Side-chain replacements in a minibinder against a DUF7768 protein

The chemical problem at this site was how to cover an exposed hydrophobic surface while accommodating the charged side chains and backbone polar groups around it. The target was a DUF7768 domain-containing protein from Bacillota, and the binder was a helical minibinder of 94 residues. All structures and binding effects here were computed, and none was tested experimentally.

Target sequence: MQDRKLIYIASPLKGDIERNIRRATGYCRYVYAQGGIPLAPHVIFTQFLEDGIPADREAGRAMGLTLLAKCQELWAFGEPVSEGMKAEIAAAEAKGIKVRRFNNRCEPLEM

Starting binder: MSEEEKAFEEAFAKFEEYMKPRAKFLPKLNVYLNHPDNSDSAEAITKAEMEAMEAYLKFVRPRQRFQKAAKVYQKKAGTSLAELVAKLNKKLNS

The predicted pose of the binder on its target:
Amino acid sequence: MQDRKLIYIASPLKGDIERNIRRATGYCRYVYAQGGIPLAPHVIFTQFLEDGIPADREAGRAMGLTLLAKCQELWAFGEPVSEGMKAEIAAAEAKGIKVRRFNNRCEPLEM
Amino acid sequence: MSEEEKAFEEAFAKFEEYMKPRAKFLPKLNVYLNHPDNSDSAEAITKAEMEAMEAYLKFVRPRQRFQKAAKVYQKKAGTSLAELVAKLNKKLNS
């Protein structure tokens, strides 16, 4: 029986999308190395959802919140915290989900 | 061929370029759409997620080119992206 925690990864995507995807891959590797199960829905959902279609934006938001509710912690990577990350962090805090912050080198920021 | 028809054909060409690599990765998304505690090990889930991210890198630029062509058509036709995507999917699957 596996006891790994589900960790919701919050990280930037908009802007330099290619760099942000590569960085998110590194965040997943870090979470796994720390004994968690990494979930990065914001990067994965944009593969099939079009931001220019309002129904797609809402579906992505709703699915992300559903997955967040299943996670034990939210780990936010990168500075500054983007608007999308702020919303995810606020949702986690409202649900009592532990929030941890890291820079893009996976070094803790809140000590 | 009208300017609107030319813009549609360009949007379709770019849609094809975007959709083909995207379709190869849809099975990898099933790991996320299933509950993570339901069927797969932590290693399998993590690997599938990282592979999906690497796959996304392969169609980011085709997607951007499609989005640009789509905006050109939308201006000429006065239609929404959703209407255009519906037409493009119909043509792709015909």
């Amino acid at each position: 029986m596996q006891d790994r925690k589900l960790i919701y990864i919050a990280s930037p995507l908009k802007g330099d999308i290619e760099r942000n995807i590569r960085r998110a891959t590194g965040y997943c590797r870090y979470v796994y190395a720390q004994g968690g199960i990494p979930l990065a829905p914001h990067v994965i959902f944009t593969q099939f959802l079009e931001d220019g279609i309002p129904a797609d934006r809402e579906a992505g938001r709703a699915m992300g919140l559903t997955l967040l509710a299943k996670c034990q912690e939210l780990w936010a990577f990168g500075e500054p915290v983007s608007e999308g990350m702020k919303a995810e962090i606020a949702a986690a805090e409202a649900k009592g989900i532990k929030v941890r912050r890291f820079n893009n080198r996976c070094e803790p920021l809140e000590m | 061929m009208s300017e609107e028809e030319k813009a549609f054909e360009e949007a379709f060409a770019k849609f094809e370029e975007y959709m083909k690599p995207r379709a190869k990765f849809l099975p990898k998304l099933n790991v996320y759409l299933n509950h993570p505690d339901n069927s797969d090990s932590a290693e399998a889930i993590t690997k599938a997620e990282m592979e999906a991210m690497e796959a996304y890198l392969k169609f980011v630029r085709p997607r951007q080119r499609f989005q640009k062509a789509a905006k050109v058509y939308q201006k000429k036709a006065g239609t929404s992206l959703a209407e255009l995507v519906a037409k493009l999917n119909k043509k792709l699957n015909s």

Each design was made from, and compared with, the best one so far, which I call the template.

The first design was Thr46Trp in binder helix 2, where threonine had touched the target's Tyr32 and Pro38. According to the prediction, it bound worse than the template. The variant could not be placed reliably on the target, so it is only an inference that the indole was too bulky.

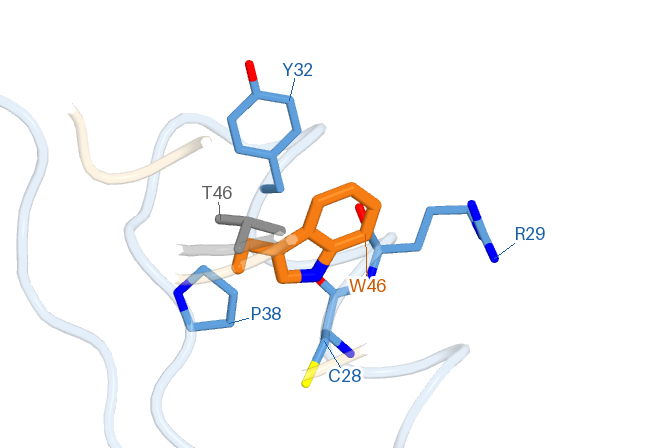
Thr46Trp laid onto the template's pose, with the old side chain gray, the new one orange, and target Cys28, Arg29, Tyr32 and Pro38 blue. Dashes in these pictures mark polar contacts in a single prediction; some don't hold up in repeat predictions, and the text doesn't count them.

Tyr56Leu + Phe59Met changed two aromatics in helix 2. Tyr56 had contacted target Ile21, Val43, Thr46 and Gln47, hydrogen bonding to that threonine, while Phe59 lay against target Gln47. Modelled in the complex, this variant seemed a stronger binder, and it became the template. Leu56 met target Val43, Ile44 and Gln47, Met59 kept the glutamine contact, and binder Phe25 gained target Ile44 and Phe48. Slimmer side chains may have let the helices settle differently, but neither replacement can be credited alone.

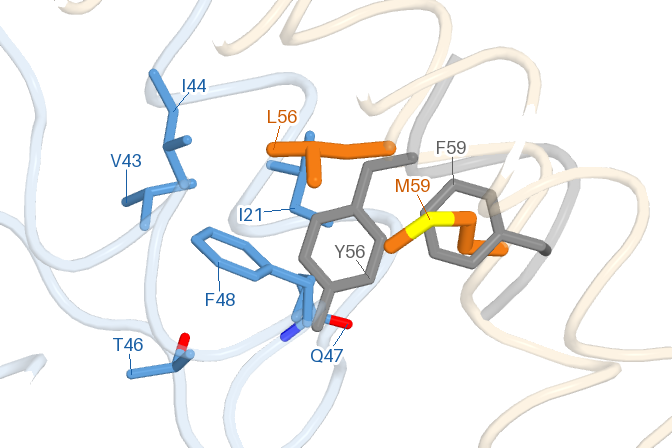
Tyr56Leu + Phe59Met with target Ile21, Val43, Ile44, Thr46, Gln47 and Phe48.

Ala42Glu replaced a helix 2 methyl group resting against target Arg4 and Ile37. Against the template, it likely lost heavily on predicted binding. No dependable complex emerged. A salt bridge to the arginine might have looked plausible, but there was probably too little room for a longer, charged side chain.

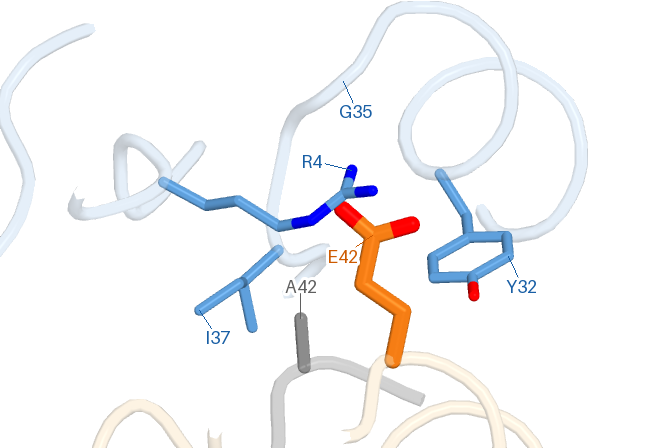
Ala42Glu laid onto the template's pose, near target Arg4, Tyr32 and Ile37.

Ala42Leu put a hydrophobic residue in the same spot beside target Arg4 and Ile37. The prediction was for weaker binding than the template's. Placement was again uncertain, but a loss without any added charge suggested that size itself mattered.

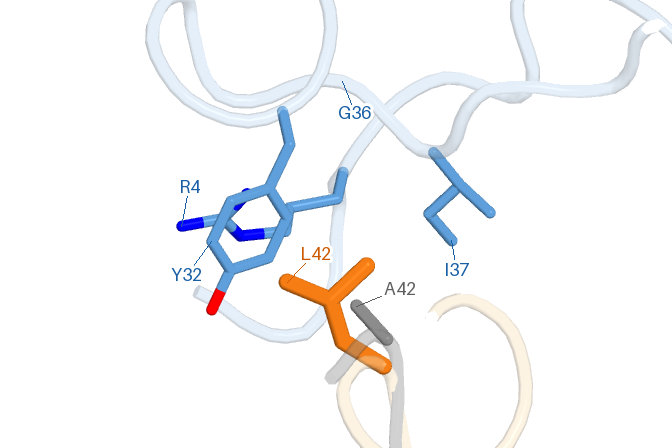
Ala42Leu with target Arg4, Tyr32 and Ile37.

Thr46Phe returned to the binder threonine that touched target Tyr32 and Pro38. In the modelled complex it appeared a much stronger binder, and it was carried forward. Phe46 kept both neighbours and added target Cys28 and Arg29. A phenyl ring apparently filled space that threonine left open, whereas tryptophan, tried on the earlier template, may have overfilled it.

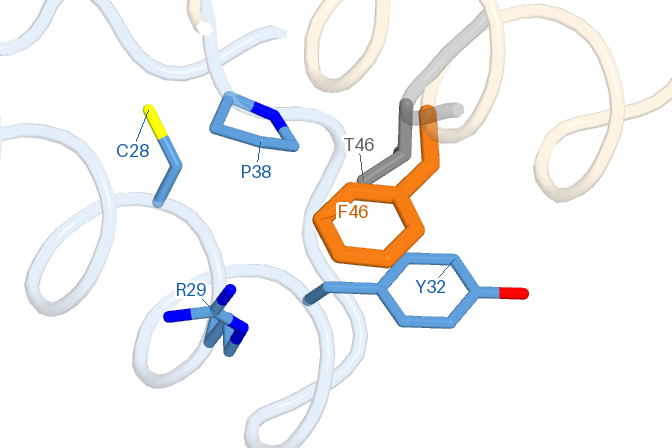
Thr46Phe with target Cys28, Arg29, Tyr32 and Pro38.

Arg63Lys altered a helix 2 arginine that hydrogen bonded to the backbone of target Thr46 and Leu49, touched target Gln47 and formed a salt bridge with target Glu50. It likely tied with the template on predicted binding, so arginine stayed. Lysine kept the backbone bonds and glutamine contact but lost the salt bridge, suggesting that the ion pair contributed little.

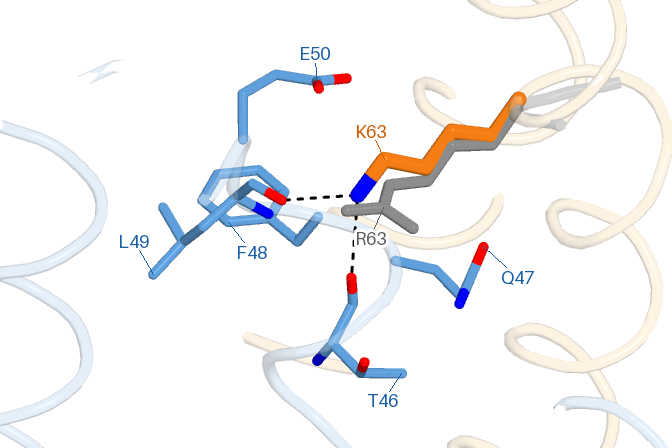
Arg63Lys with target Thr46, Gln47, Leu49 and Glu50.

Tyr32Trp + Glu49Phe involved binder helices 1 and 2. The tyrosine had contacted target Leu39 and Ile44, the glutamate target Pro38 and Leu39, and both hydrogen bonded to the backbone of target Ala40. According to the prediction, the pair bound far worse than the template. Trp32 retained only target Leu39, while Phe49 met target Cys28, Pro38, Ala40 and Ile44. Crowding, or covering backbone left without its polar partners, could explain the loss, though the two replacements were not separated.

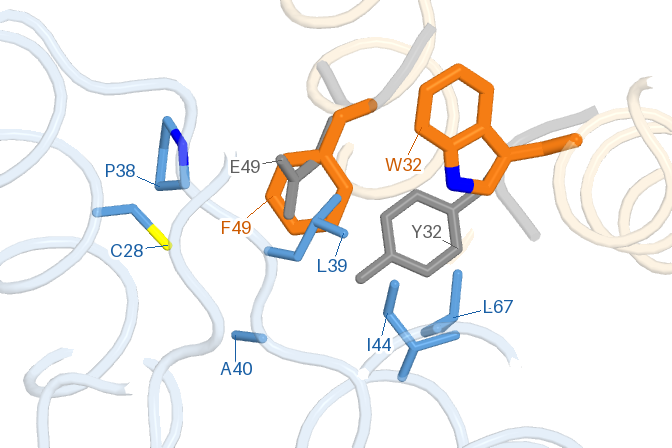
Tyr32Trp + Glu49Phe, with the old binder laid onto the new pose, near target Pro38, Leu39, Ala40 and Ile44.

In Tyr18Lys + Met53Leu, the helix 1 tyrosine had hydrogen bonded to the backbone of target Gln47, and the helix 2 methionine had lain against target Ala24, Thr25 and Ile44. As modelled, the variant seemed a much weaker binder. Lys18 found no lasting partner, and Leu53 met target Thr25, Val43 and Ile44. The binder shifted, and its Arg22, Phe25 and Leu29 lost interactions with target Phe48. Either replacement, or both, might have loosened helix 1.

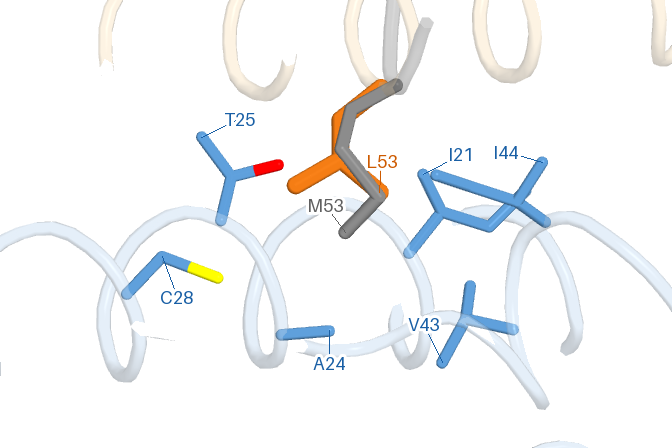
Met53Leu with target Ala24, Thr25, Val43 and Ile44.

Leu26Lys changed a helix 1 leucine that only grazed target Phe48. Against the template, predicted binding was likely a tie, and leucine was retained. The lysine made no persistent target contact, consistent with a peripheral position where a charge could remain in water.

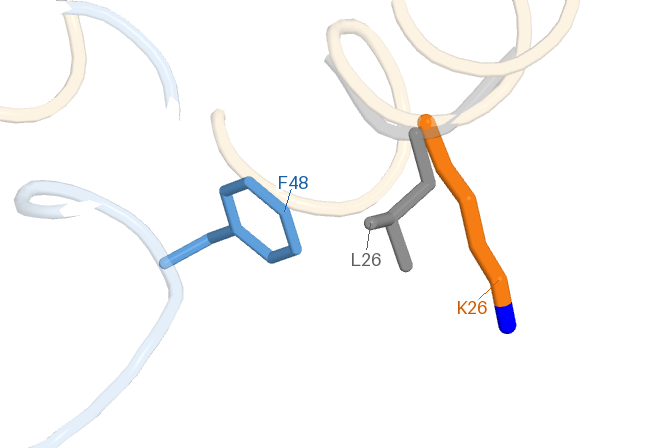
Leu26Lys beside target Phe48.

Phe46Leu exchanged the ring contacting target Cys28, Arg29, Tyr32 and Pro38 for a branched aliphatic group. It was predicted to bind worse than the template. Leucine reached target Cys28 and Tyr32 but missed the arginine and proline, so the ring's reach and flat shape probably mattered beyond hydrophobicity alone.

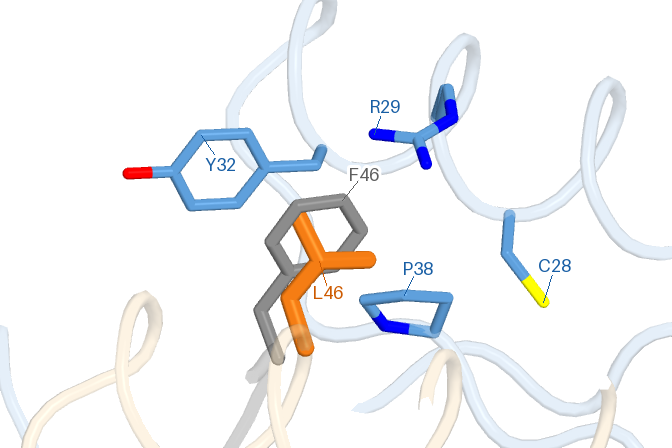
Phe46Leu with target Cys28, Arg29, Tyr32 and Pro38.

Ala42Gly removed the methyl group next to target Arg4 and Ile37. The modelled variant was seemingly a weaker binder. Glycine only brushed target Tyr32 and Ile37. The methyl probably supplied useful packing, and glycine's flexibility may also have made the helix less stable.

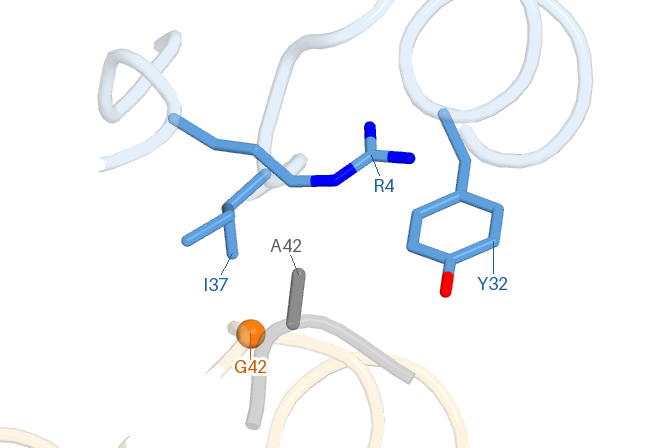
Ala42Gly with target Arg4, Tyr32 and Ile37.

Leu56Trp replaced a leucine that now sat among target Ile21, Val43, Ile44 and Gln47. On predicted binding, it likely lost to the template by a wide margin. There was no trustworthy arrangement from which to read contacts. Limited room would fit both this result and the earlier gain when tyrosine gave way to leucine as part of a pair.

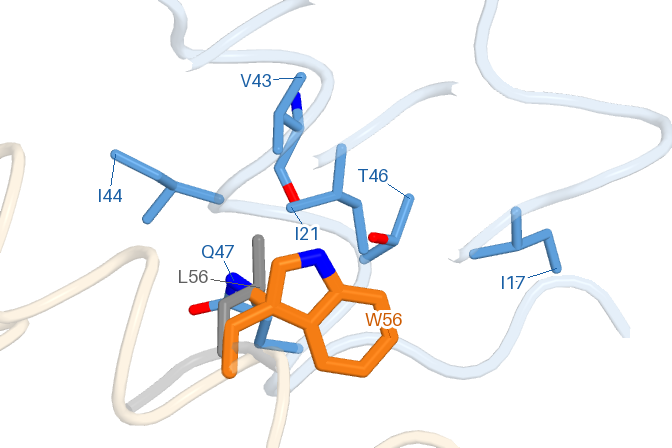
Leu56Trp with target Ile21, Val43, Ile44 and Gln47.

Ala42Trp placed the largest side chain where alanine touched target Arg4 and Ile37. According to the prediction, it bound worse than the template. Tryptophan kept those neighbours and added target Met1, but the binder moved, and its Tyr18 and Arg22 lost hydrogen bonds to the backbone of target Gln47 and Phe48, respectively. Making room for the ring apparently cost interactions elsewhere.

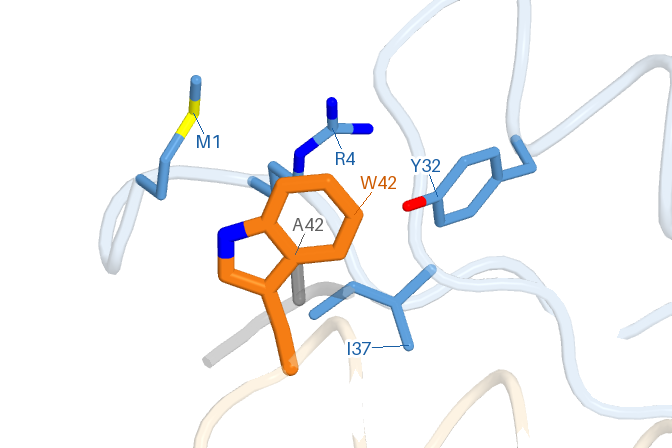
Ala42Trp with target Met1, Arg4, Tyr32 and Ile37.

Pro36Ile changed a helix 1 proline lying against target Leu39. Modelled with the target, the variant seemed a stronger binder, and it became the template. Ile36 kept that contact and reached target Leu67, while binder Leu26 settled against target Phe48. The added hydrophobic contact may have outweighed the losses, which included binder Tyr32's hydrogen bond to target Ala40 and binder Asp37's salt bridge with target Lys70.

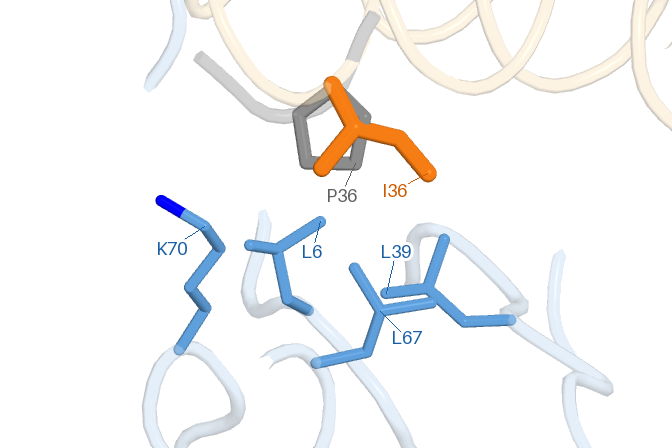
Pro36Ile with target Leu6, Leu39, Leu67 and Lys70.

Glu49Leu replaced the glutamate that touched target Leu39 and hydrogen bonded to the backbone of target Ala40. It likely tied with the template in computed binding and was not kept. Leucine lay against target Cys28 and Pro38, and binder Tyr32 gained a hydrogen bond to that proline's backbone. These interactions may have compensated for the ones lost.

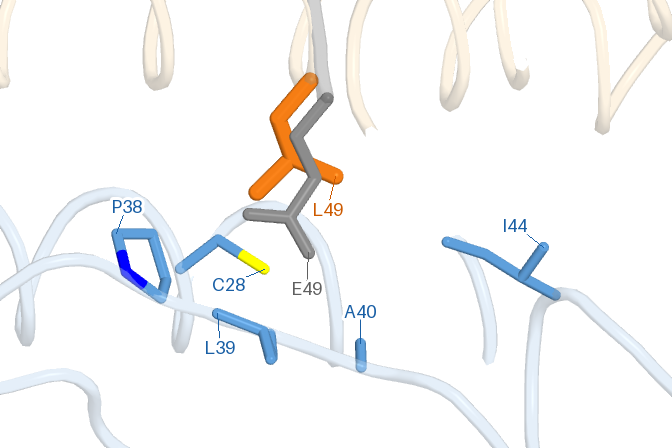
Glu49Leu with target Cys28, Pro38, Leu39 and Ala40.

Glu49Ser put a short polar residue in place of the same glutamate, beside target Leu39 and Ala40. The prediction had it binding worse than the template. Serine scarcely reached target Pro38. Binder Tyr32 gained the same hydrogen bond as in the leucine variant, so the difference probably lay in serine supplying neither glutamate's backbone bond nor leucine's packing.

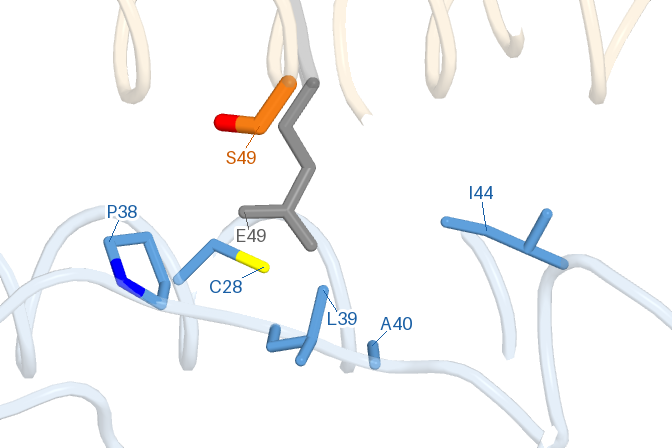
Glu49Ser with target Cys28, Pro38, Leu39 and Ala40.

The best design overall carried Pro36Ile + Thr46Phe + Tyr56Leu + Phe59Met. It was predicted to bind far better than the starting binder, and its interface was modelled with confidence.

Final binder: MSEEEKAFEEAFAKFEEYMKPRAKFLPKLNVYLNHIDNSDSAEAIFKAEMEAMEALLKMVRPRQRFQKAAKVYQKKAGTSLAELVAKLNKKLNS

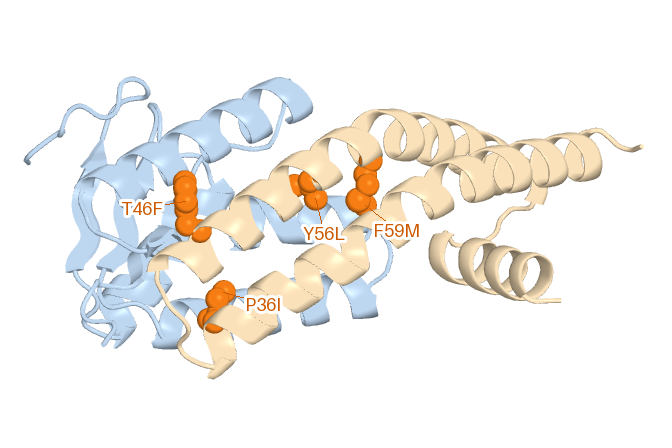
The whole final complex, with the target pale blue, the binder pale orange and the side chains that differ from the start as orange spheres.

The predictions favored hydrophobic side chains of the right size along binder helix 2. Position 46 did best with phenylalanine spanning target Cys28, Arg29, Tyr32 and Pro38, and position 42 with alanine against target Arg4 and Ile37. Leu56 and Met59, tested together, suited the surface around target Val43, Ile44 and Gln47. On helix 1, isoleucine at 36 extended coverage to target Leu67. Position 49 seemed to need enough reach either to hydrogen bond or to pack, while positions 26 and 63 tolerated lysine.

The models argued against tryptophan at binder positions 42, 46 and 56, against enlarging or removing Ala42's methyl group, and against shrinking position 46 to leucine or 49 to serine. They also favored keeping binder Tyr32 with Glu49 and Tyr18 with Met53 over the paired replacements tried. Both designs that visibly shifted the binder loosened helix 1 around target Gln47 and Phe48 and were predicted to bind more weakly, so that hold appeared worth preserving.